# Designing an antibody Fv against a Brassica pectinesterase inhibitor domain-containing protein

Target sequence: MALAISQAEKTAVFVDETAKKDPTLKASFTECHKAYLAVVADLKSANVKLKLSPDTAHYDVRASNDKIRRVAELVGTNSDTASTTLKEMTMQMEKLLDLAAGAADAVDDDDENIHRRV

Starting Fv, numbered sequentially along each chain: VH: QVQLVQSGGEVKKPGASVKVSCKASGYTDDDDPISWVRQAPGQGLEWMGWILPSVEFTKYAQKVQGRVSMTIDTHTSTANMELRSLRSDDTAVYYCAKEPVISSGGGTPDYFDVWGQGTTVTVSS VL: DVVMTQSPLSLPVTLGQPASISCRSSQSLLDSNGNNYLSWFQQRPGQSPRRLIYKASNRDSGVPDRFSGSGSGTDFTLKISRVEAEDVGVYYCMQDFQLPYTFGGGTKVEIK

Structure prediction before any mutation:
């Protein structure tokens, strides 16, 4: 969880700085910045919930996936350096979200009915 | 004017590690990526990876993935590339380069690329 | 990874005559904004590389106007309109369309 939050925070910084420096990217990267700030909020919420409500932590992680897909759509097929970097950061973020979802499912299974599936 | 000065050449045995440093002098833009490129004797250029200093984001070429680490010390303006588990085919000149970001717009970059002088790494038994 | 193929591998030229170097990519380097993300580098004997061209056709600052880049999609050309003695060296194309970036194999330009 902590690695996923750290990566999302770094990506939000990169996107915000790029939006301020590159007028061509400002509109799309401003929207990407909002998406990554929301991802940070979701993952911080999930991290708190792992002790108190493990089953609801999983949904916060899944909500982040929708925001990450939106970032991919906003970047599209752009291949300037900033867009290429954001695509790579976002692919790395997808992998971290998959790991975080797996961890949330493991906590939920330990607490509850073994018949539940992800 | 920006200059990149690299550490001196090294001779290593197979299985060892090497760390090549790249120090910037003069004014630099900390947002621009630092690339590492190597060239084996009599061969072409091979992109190894890069680091984006502001957020310390790295991407490596598949051939060196898992054996390479690229870092930056922004206080000393020094980039480092470490290559582990050296093999004889890692014998090369290793370059660092600082290149202006290529934007989506039509603008001319504020400056041209800057390359270090190269660091010869020899891996032999 | 995007594969970059250069031709010829060796190019002997006469001083004052034109030279032309070809580069082909395994996939299109044209993005949705109409930019081709291909760069050309020069490496003089015993020296570090230097970028000449970015985005297929844009000369870097200080690069002589006898150097020009053209092409789109998968096929690109570097031309030297009148070769000078200082143009001896190896020329590389590189795609900066997607990570990891990749170089072509190089074209050695020599005076014959």
């Amino acid at each position: 969880m902590a690695l996923a939050i750290s990566q999302a925070e770094k990506t939000a910084v990169f996107v915000d700085e790029t939006a301020k420096k590159d007028p061509t990217l400002k509109a799309s990267f401003t929207e990407c910045h909002k998406a990554y700030l929301a991802v940070v909020a979701d993952l911080k919420s999930a991290n708190v919930k792992l002790k108190l409500s493990p089953d609801t932590a999983h949904y916060d992680v899944r909500a982040s996936n929708d925001k990450i897909r939106r970032v991919a759509e906003l970047v599209g097929t752009n291949s300037d350096t900033a867009s290429t970097t954001l695509k790579e950061m976002t692919m790395q973020m997808e992998k971290l979200l998959d790991l975080a979802a797996g961890a949330a499912d493991a906590v939920d299974d330990d607490d509850e009915n073994i018949h539940r599936r992800v | 004017q920006v200059q990149l000065v690299q550490s001196g050449g090294e001779v290593k045995k197979p299985g060892a590690s090497v760390k090549v440093s790249c120090k910037a002098s003069g004014y630099t833009d900390d947002d621009d990526p630092i690339s590492w490129v190597r060239q084996a004797p009599g061969q072409g250029l091979e992109w190894m990876g890069w680091i984006l200093p502001s957020v310390e984001f790295t991407k490596y070429a598949q051939k060196v993935q898992g054996r390479v680490s690229m870092t930056i010390d922004t206080h000393t303006s020094t980039a480092n590339m470490e290559l582990r588990s050296l093999r004889s085919d890692d014998t090369a000149v290793y370059y660092c380069a600082k290149e202006p970001v290529i934007s989506s717009g039509g603008g001319t970059p504020d400056y041209f690329d800057v390359w270090g002088q190269g660091t010869t790494v020899t891996v032999s038994s | 990874d995007v594969v970059m193929t250069q031709s010829p591998l060796s190019l002997p030229v006469t001083l004052g005559q034109p030279a032309s170097i070809s580069c082909r990519s395994s996939q299109s380097l044209l993005d949705s904004n109409g930019n081709n993300y291909l760069s050309w580098f020069q490496q003089r004997p015993g020296q570090s590389p230097r970028r000449l061209i970015y985005k297929a056709s844009n000369r870097d600052s200080g690069v002589p106007d006898r150097f020009s880049g053209s092409g789109s999609g998968t096929d690109f050309t570097l031309k030297i309109s009148r070769v000078e003695a200082e143009d001896v060296g190896v020329y590389y194309c590189m795609q900066d369309f997607q990570l990891p970036y990749t170089f072509g194999g190089g074209t050695k330009v020599e005076i014959k």

All structures and binding effects here are computed estimates, and none has been tested experimentally.

## Round 1: heavy S54T, I102L, S104R; light Y101H

Problem: This four-substitution variant is predicted to bind better than the starting design. Agree or disagree?

Solution: Disagree; predicted binding is far worse. Originally, heavy Ile102 hydrogen-bonds through its backbone to target Thr81 and heavy Ser104 rests against Asp80, while the other two positions only graze the target. The variant cannot be placed reliably, so no single cause emerges.

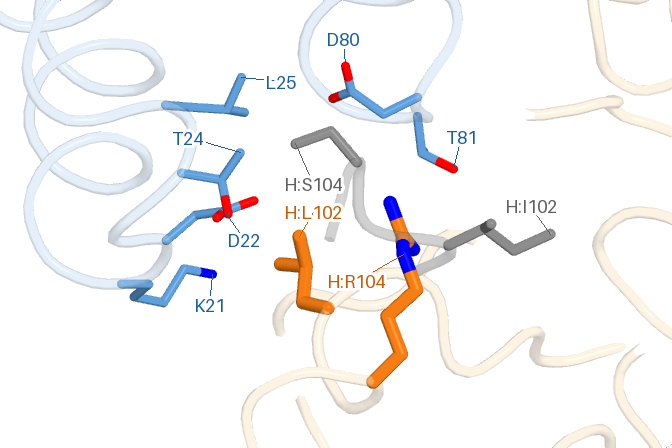
Heavy I102L and S104R overlaid on the earlier pose near target Asp80 and Thr81, with old side chains gray, new ones orange and target residues blue. Dashes in these pictures mark polar contacts in a single prediction; only those that persist from model to model count as bonds in the text.

## Round 2: heavy G105M; light S32T, D96G, F97Y

Problem: Should I expect these substitutions to leave binding intact, or change it?

Solution: Expect a large change for the worse. In the starting design, light Ser32 hydrogen-bonds to target Thr77 and Asn78, and light Phe97 lies against Ser79 with a backbone hydrogen bond. Disturbing this loop contact may matter, but the variant's position is too uncertain to tell.

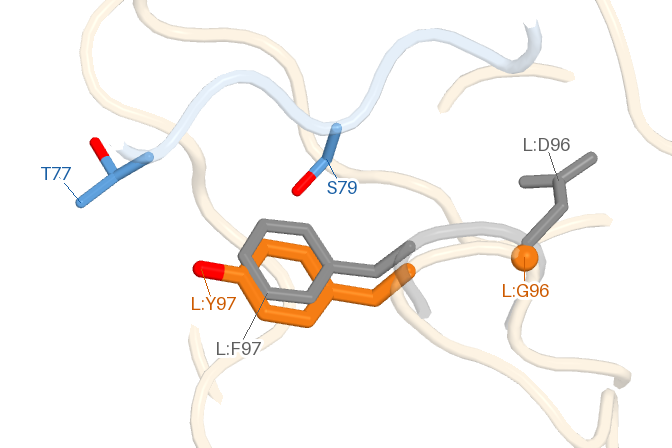
Light F97Y and D96G near target Thr77 and Ser79.

## Round 3: light F97K

Problem: Tag the predicted binding of light F97K: better, worse or tie.

Solution: Worse, by a wide margin. A flexible, charged chain replaces the aromatic ring beside target Ser79, and the model finds no dependable binding arrangement. In this setting the phenylalanine seems to help seat the antibody. The starting design remains the running best.

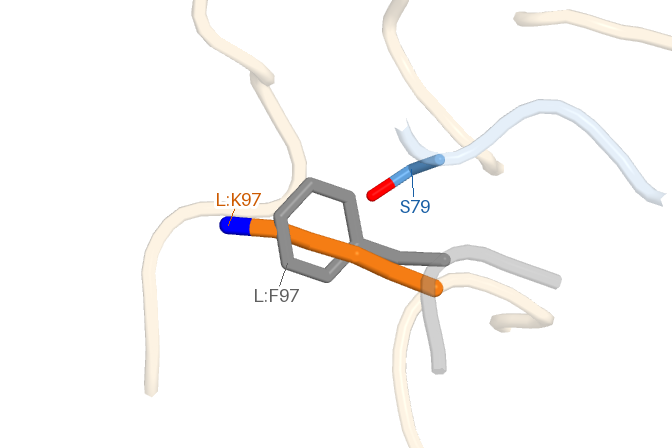
Light F97K overlaid on the earlier pose beside target Ser79.

## Round 4: heavy D31N, P33L, D110G; light F97K

Problem: True or false: together, these substitutions strengthen predicted binding.

Solution: True, and all four carry forward. Heavy Asp31 formed a salt bridge with target Lys21 but sat near the like-charged Glu17. Neutral Asn31 hydrogen-bonds to Glu17 and touches Phe14, plausibly relieving repulsion. Heavy Leu33 brushes Thr81 and Thr85, heavy Gly110 makes no lasting contact, and light Lys97 keeps the backbone bond to Ser79.

The antibody also shifts. Heavy Leu52 and Val55 reach target Met89 and heavy Val101 reaches Phe14, while heavy Ile102 loses its bonds to Thr81 and heavy Ser104 leaves Asp80. No substitution can take sole credit, and F97K, harmful alone, evidently depends on its company.

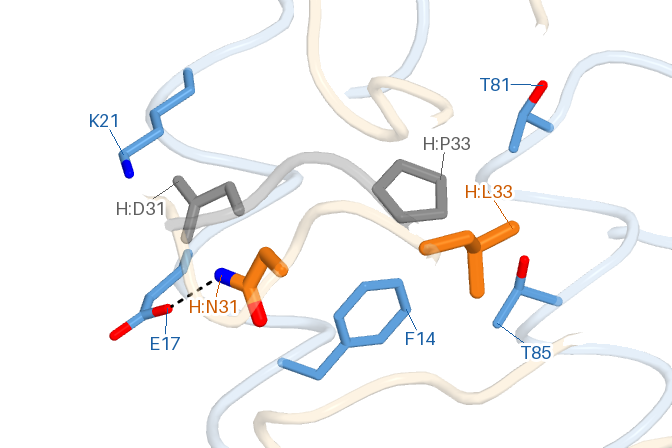
Heavy D31N and P33L near target Phe14, Glu17, Lys21, Thr81 and Thr85.

## Round 5: heavy E99Q, P109S

Problem: The heavy E99Q, P109S variant is predicted to bind better than the running best. Agree or disagree?

Solution: Agree, and both substitutions are kept. Neither original residue contacted the target consistently. Heavy Gln99 now settles against target Thr81, while heavy Ser109 stays clear. An amide may be easier to bury than a carboxylate, though losing the proline could also help by relaxing CDR-H3.

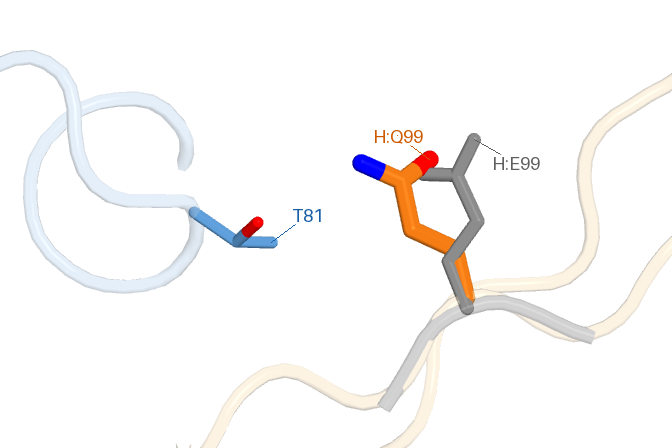
Heavy E99Q beside target Thr81.

## Round 6: heavy N31D, L33I, L52R, E56Y

Problem: Should I expect this set to preserve binding, or change it?

Solution: Expect a change, much for the worse. Heavy Asp31 regains target Lys21 but gives up Glu17 and Phe14. Heavy Arg52 keeps Phe14 and hydrogen-bonds to Thr85, but loses Met89. Heavy Ile33 meets Thr81, and heavy Tyr56 finds no steady partner.

As the antibody moves, heavy Asp29 loses its Lys21 salt bridge, heavy Gln99 leaves Thr81 and heavy Val101 leaves Phe14. Charge beside the hydrophobic Phe14 and Met89 is one plausible cost.

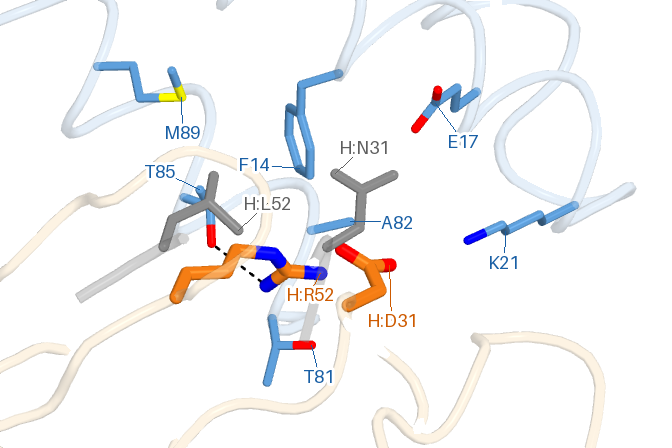
Heavy L52R and N31D near target Phe14, Glu17, Lys21, Thr85 and Met89.

## Round 7: heavy T108S

Problem: Is heavy T108S predicted to be better, worse or a tie?

Solution: A tie, so the running best stands. Neither threonine nor serine holds a contact with the target here, which probably explains why removing a methyl group matters so little.

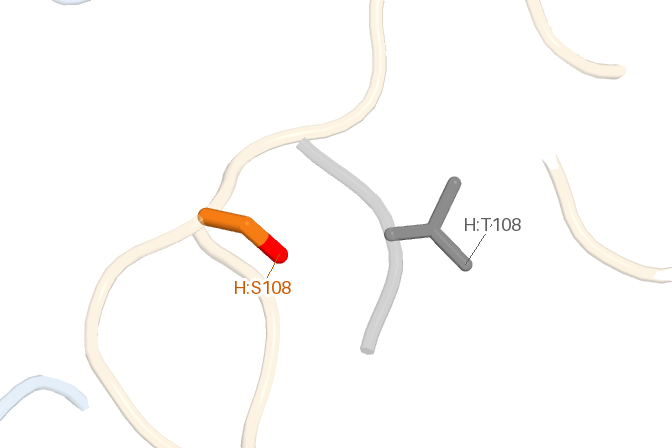
Heavy T108S, with the old binder overlaid on the new pose and no target residue close enough to draw.

## Round 8: heavy Y111G

Problem: True or false: heavy Y111G improves predicted binding.

Solution: True, and it joins the running best. Heavy Tyr111 pressed against target Thr81 and hydrogen-bonded to it, whereas glycine does neither. However, heavy Ser109 now hydrogen-bonds to Thr81, and heavy Glu56 gains a salt bridge with Lys10. Removing the bulky ring may let the loop settle more comfortably, with a smaller residue supplying the bond.

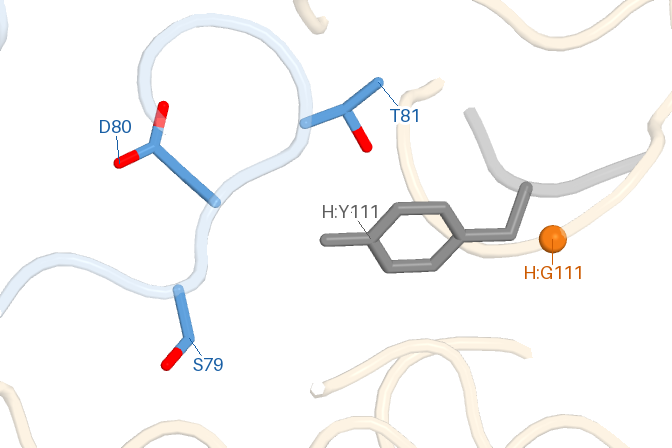
Heavy Y111G near target Ser79, Asp80 and Thr81.

## Round 9: heavy W50L

Problem: Heavy W50L gives a better predicted binder than the running best. Agree or disagree?

Solution: Disagree; it is predicted to bind worse. Heavy Trp50 rests on target Thr85, while the smaller leucine makes no stable contact, and heavy Lys59 loses its packing against Glu88. Gains elsewhere, including hydrogen bonds to target Gln92 and Thr81, do not compensate. The broad indole probably fills space that leucine cannot.

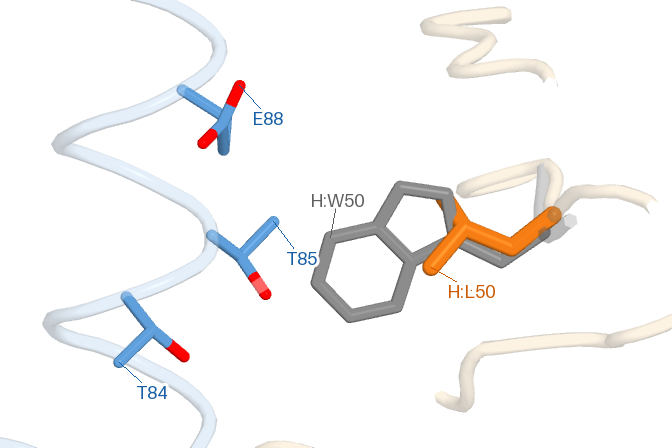
Heavy W50L near target Thr84, Thr85 and Glu88.

## Round 10: heavy V101L; light D31S, Y37F, K97I

Problem: Should I expect binding to stay the same with these substitutions, or change?

Solution: Expect it to change for the worse. Heavy Leu101 still touches target Phe14 and Ala82 and adds Thr81, but lacks valine's backbone hydrogen bond to Ala82. Light Phe37 has no hydroxyl to bond with the Asp80 backbone. Light Ile97 loses Ser79, which light residue 31 only skims in either form. Heavy Gln99 and Ser109 also release Thr81. The missing hydrogen bonds are a likely shared cause.

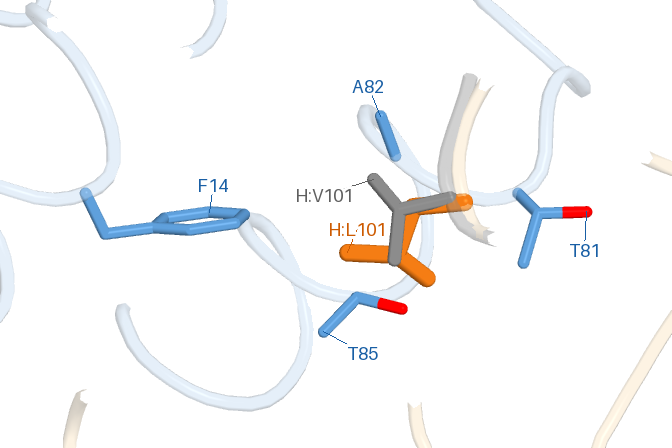
Heavy V101L among target Phe14, Thr81, Ala82 and Thr85.

## Round 11: heavy W50T, L52N, E56I, K59W

Problem: Tag this CDR-H2 variant's predicted binding as better, worse or tie.

Solution: Worse, and greatly so. The substitutions replace the heavy-chain side chains that cover target Thr85, Phe14 and Met89, along with those forming salt bridges to Lys10 and Glu88. No trustworthy complex emerges, so their separate costs are unknown.

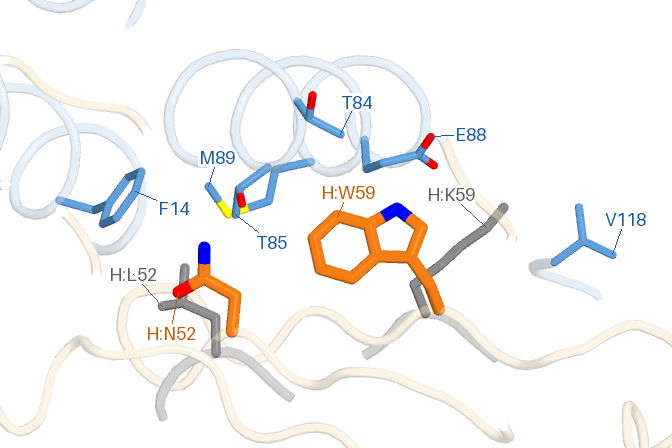
Heavy K59W and L52N overlaid on the earlier pose near target Phe14, Glu88 and Met89.

## Round 12: heavy S54N; light D31M

Problem: True or false: this pair strengthens predicted binding.

Solution: False; predicted binding is much weaker. Heavy residue 54 trades glancing contact with target Lys10 and Phe14 for Glu17. Light Met31 lies against Thr77 and Ser79, where aspartate hardly reached, and light Lys97 gains a backbone bond to Ser79.

Yet three links disappear: heavy Glu56 to Lys10, heavy Ser109 to Thr81, and light Tyr37 to Asp80. The larger side chains may nudge established partners out of alignment.

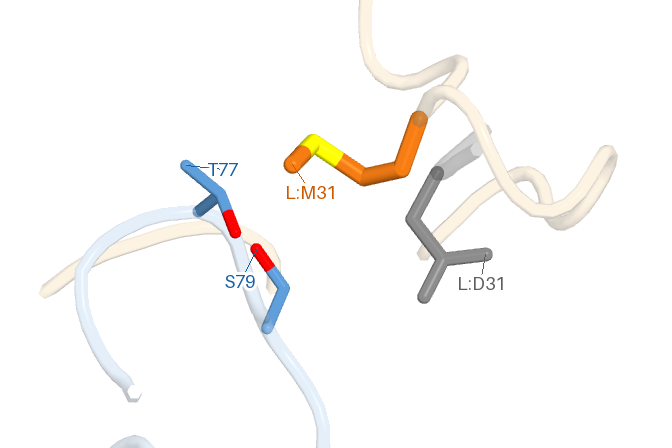
Light D31M beside target Thr77 and Ser79.

## Round 13: heavy K59L

Problem: Heavy K59L is predicted to outperform the running best. Agree or disagree?

Solution: Disagree; the two are about equal, and lysine stays. Leucine keeps the contact with target Glu88 but cannot form the salt bridge. That charge pair therefore seems to add little, perhaps because water competes for both partners.

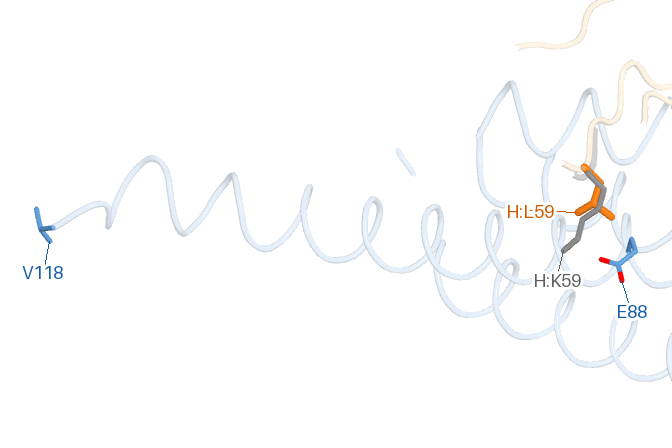
Heavy K59L near target Glu88 and Val118.

## Round 14: heavy L52N, E56K, F57Y; light L99M

Problem: Should I expect these substitutions to leave binding alone, or alter it?

Solution: Expect it to worsen sharply. Heavy Leu52 covered target Phe14 and Met89, heavy Glu56 paired with Lys10, heavy Phe57 spanned Glu88, Met89 and Gln92, and light Leu99 touched Glu88. The variant has no reliable placement. A polar residue at 52 and a lysine facing Lys10 are reasonable suspects, though neither is isolated.

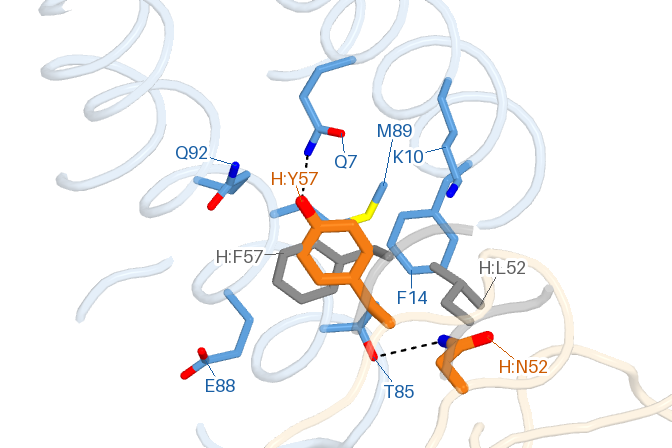
Heavy F57Y and L52N near target Phe14, Glu88, Met89 and Gln92.

## Round 15: heavy F57I, V101T, S109K; light L99R

Problem: Which tag fits the prediction for this variant: better, worse or tie?

Solution: Worse, by a long way. Light Arg99 makes a salt bridge with target Glu88, but heavy Ile57 no longer reaches that residue. Heavy Thr101 keeps Phe14 and meets Thr81 and Thr85, yet loses Ala82 and its backbone bond. Heavy Lys109 drops the bond to Thr81.

Elsewhere, heavy Asn31 releases Glu17, heavy Glu56 releases Lys10, and heavy Trp50 moves from Thr85 to Glu88. One new charge pair apparently cannot offset so many losses.

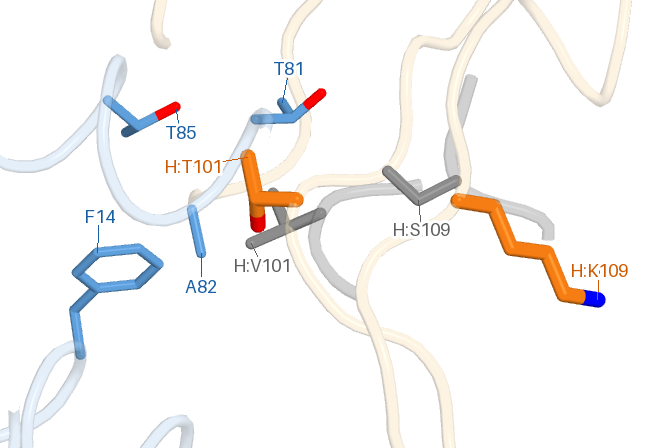
Heavy V101T and S109K near target Phe14, Thr81, Ala82 and Thr85.

## Round 16: light L99I

Problem: True or false: light L99I strengthens predicted binding.

Solution: False; the prediction is essentially unchanged, and leucine stays. Both isomers sit against target Glu88, suggesting that either shape fits. Added contacts from heavy Trp50 to Glu88 and light Asp31 to Ser79 bring no clear benefit.

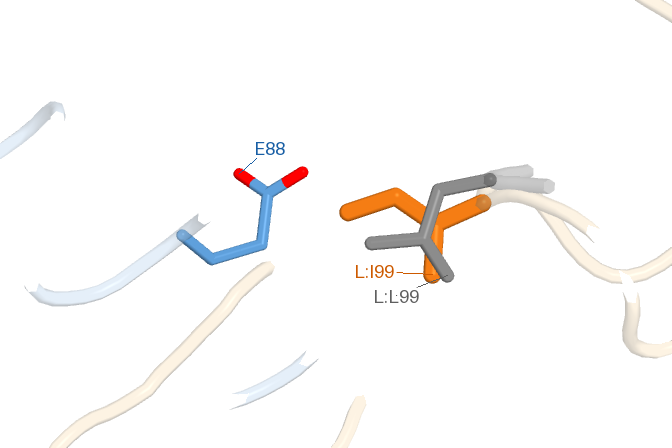
Light L99I beside target Glu88.

## The overall best design

The round 8 design is the best, carrying heavy D31N, P33L, E99Q, P109S, D110G and Y111G with light F97K. It is predicted to bind far better than the start, and its interface is modeled with confidence.

Final sequence: VH: QVQLVQSGGEVKKPGASVKVSCKASGYTDDNDLISWVRQAPGQGLEWMGWILPSVEFTKYAQKVQGRVSMTIDTHTSTANMELRSLRSDDTAVYYCAKQPVISSGGGTSGGFDVWGQGTTVTVSS VL: DVVMTQSPLSLPVTLGQPASISCRSSQSLLDSNGNNYLSWFQQRPGQSPRRLIYKASNRDSGVPDRFSGSGSGTDFTLKISRVEAEDVGVYYCMQDKQLPYTFGGGTKVEIK

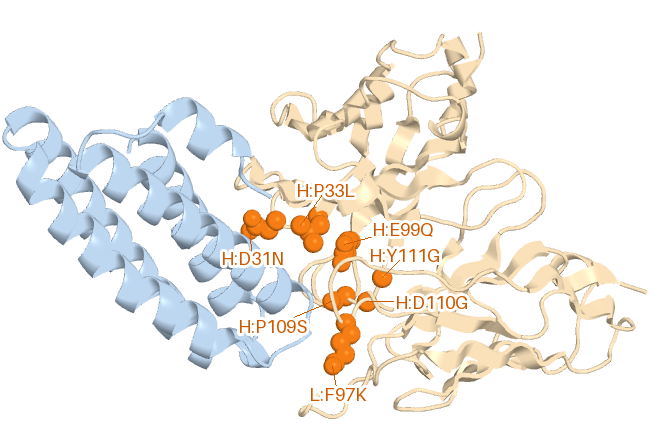
The final complex, with the target pale blue, the binder pale orange and side chains that differ from the start as orange spheres.

## What this target wants from a binder

The predictions favor hydrophobic cover for target Phe14 and Met89, supplied by heavy Leu52, Val55, Phe57 and Val101, with the large heavy Trp50 against Thr85. Nearby, the favored design offers neutral heavy Asn31 to target Glu17, and acidic heavy Asp29 and Glu56 to Lys21 and Lys10.

Around target Ser79 to Ala82, they favor well-placed, uncharged polar groups: the light Tyr37 hydroxyl for the Asp80 backbone, heavy Gln99 and Ser109 for Thr81, and the heavy Val101 backbone for Ala82. Glycine suits heavy 111 better than tyrosine. Beside target Glu88, contact seems to matter more than charge, with lysine or leucine tolerated at heavy 59 and leucine or isoleucine at light 99.

The predictions argue against shrinking heavy Trp50 or introducing light F97K alone. Less certainly, because these changes came in groups, they disfavor polar or charged residues at heavy 52 and new contacts gained at the expense of existing hydrogen bonds.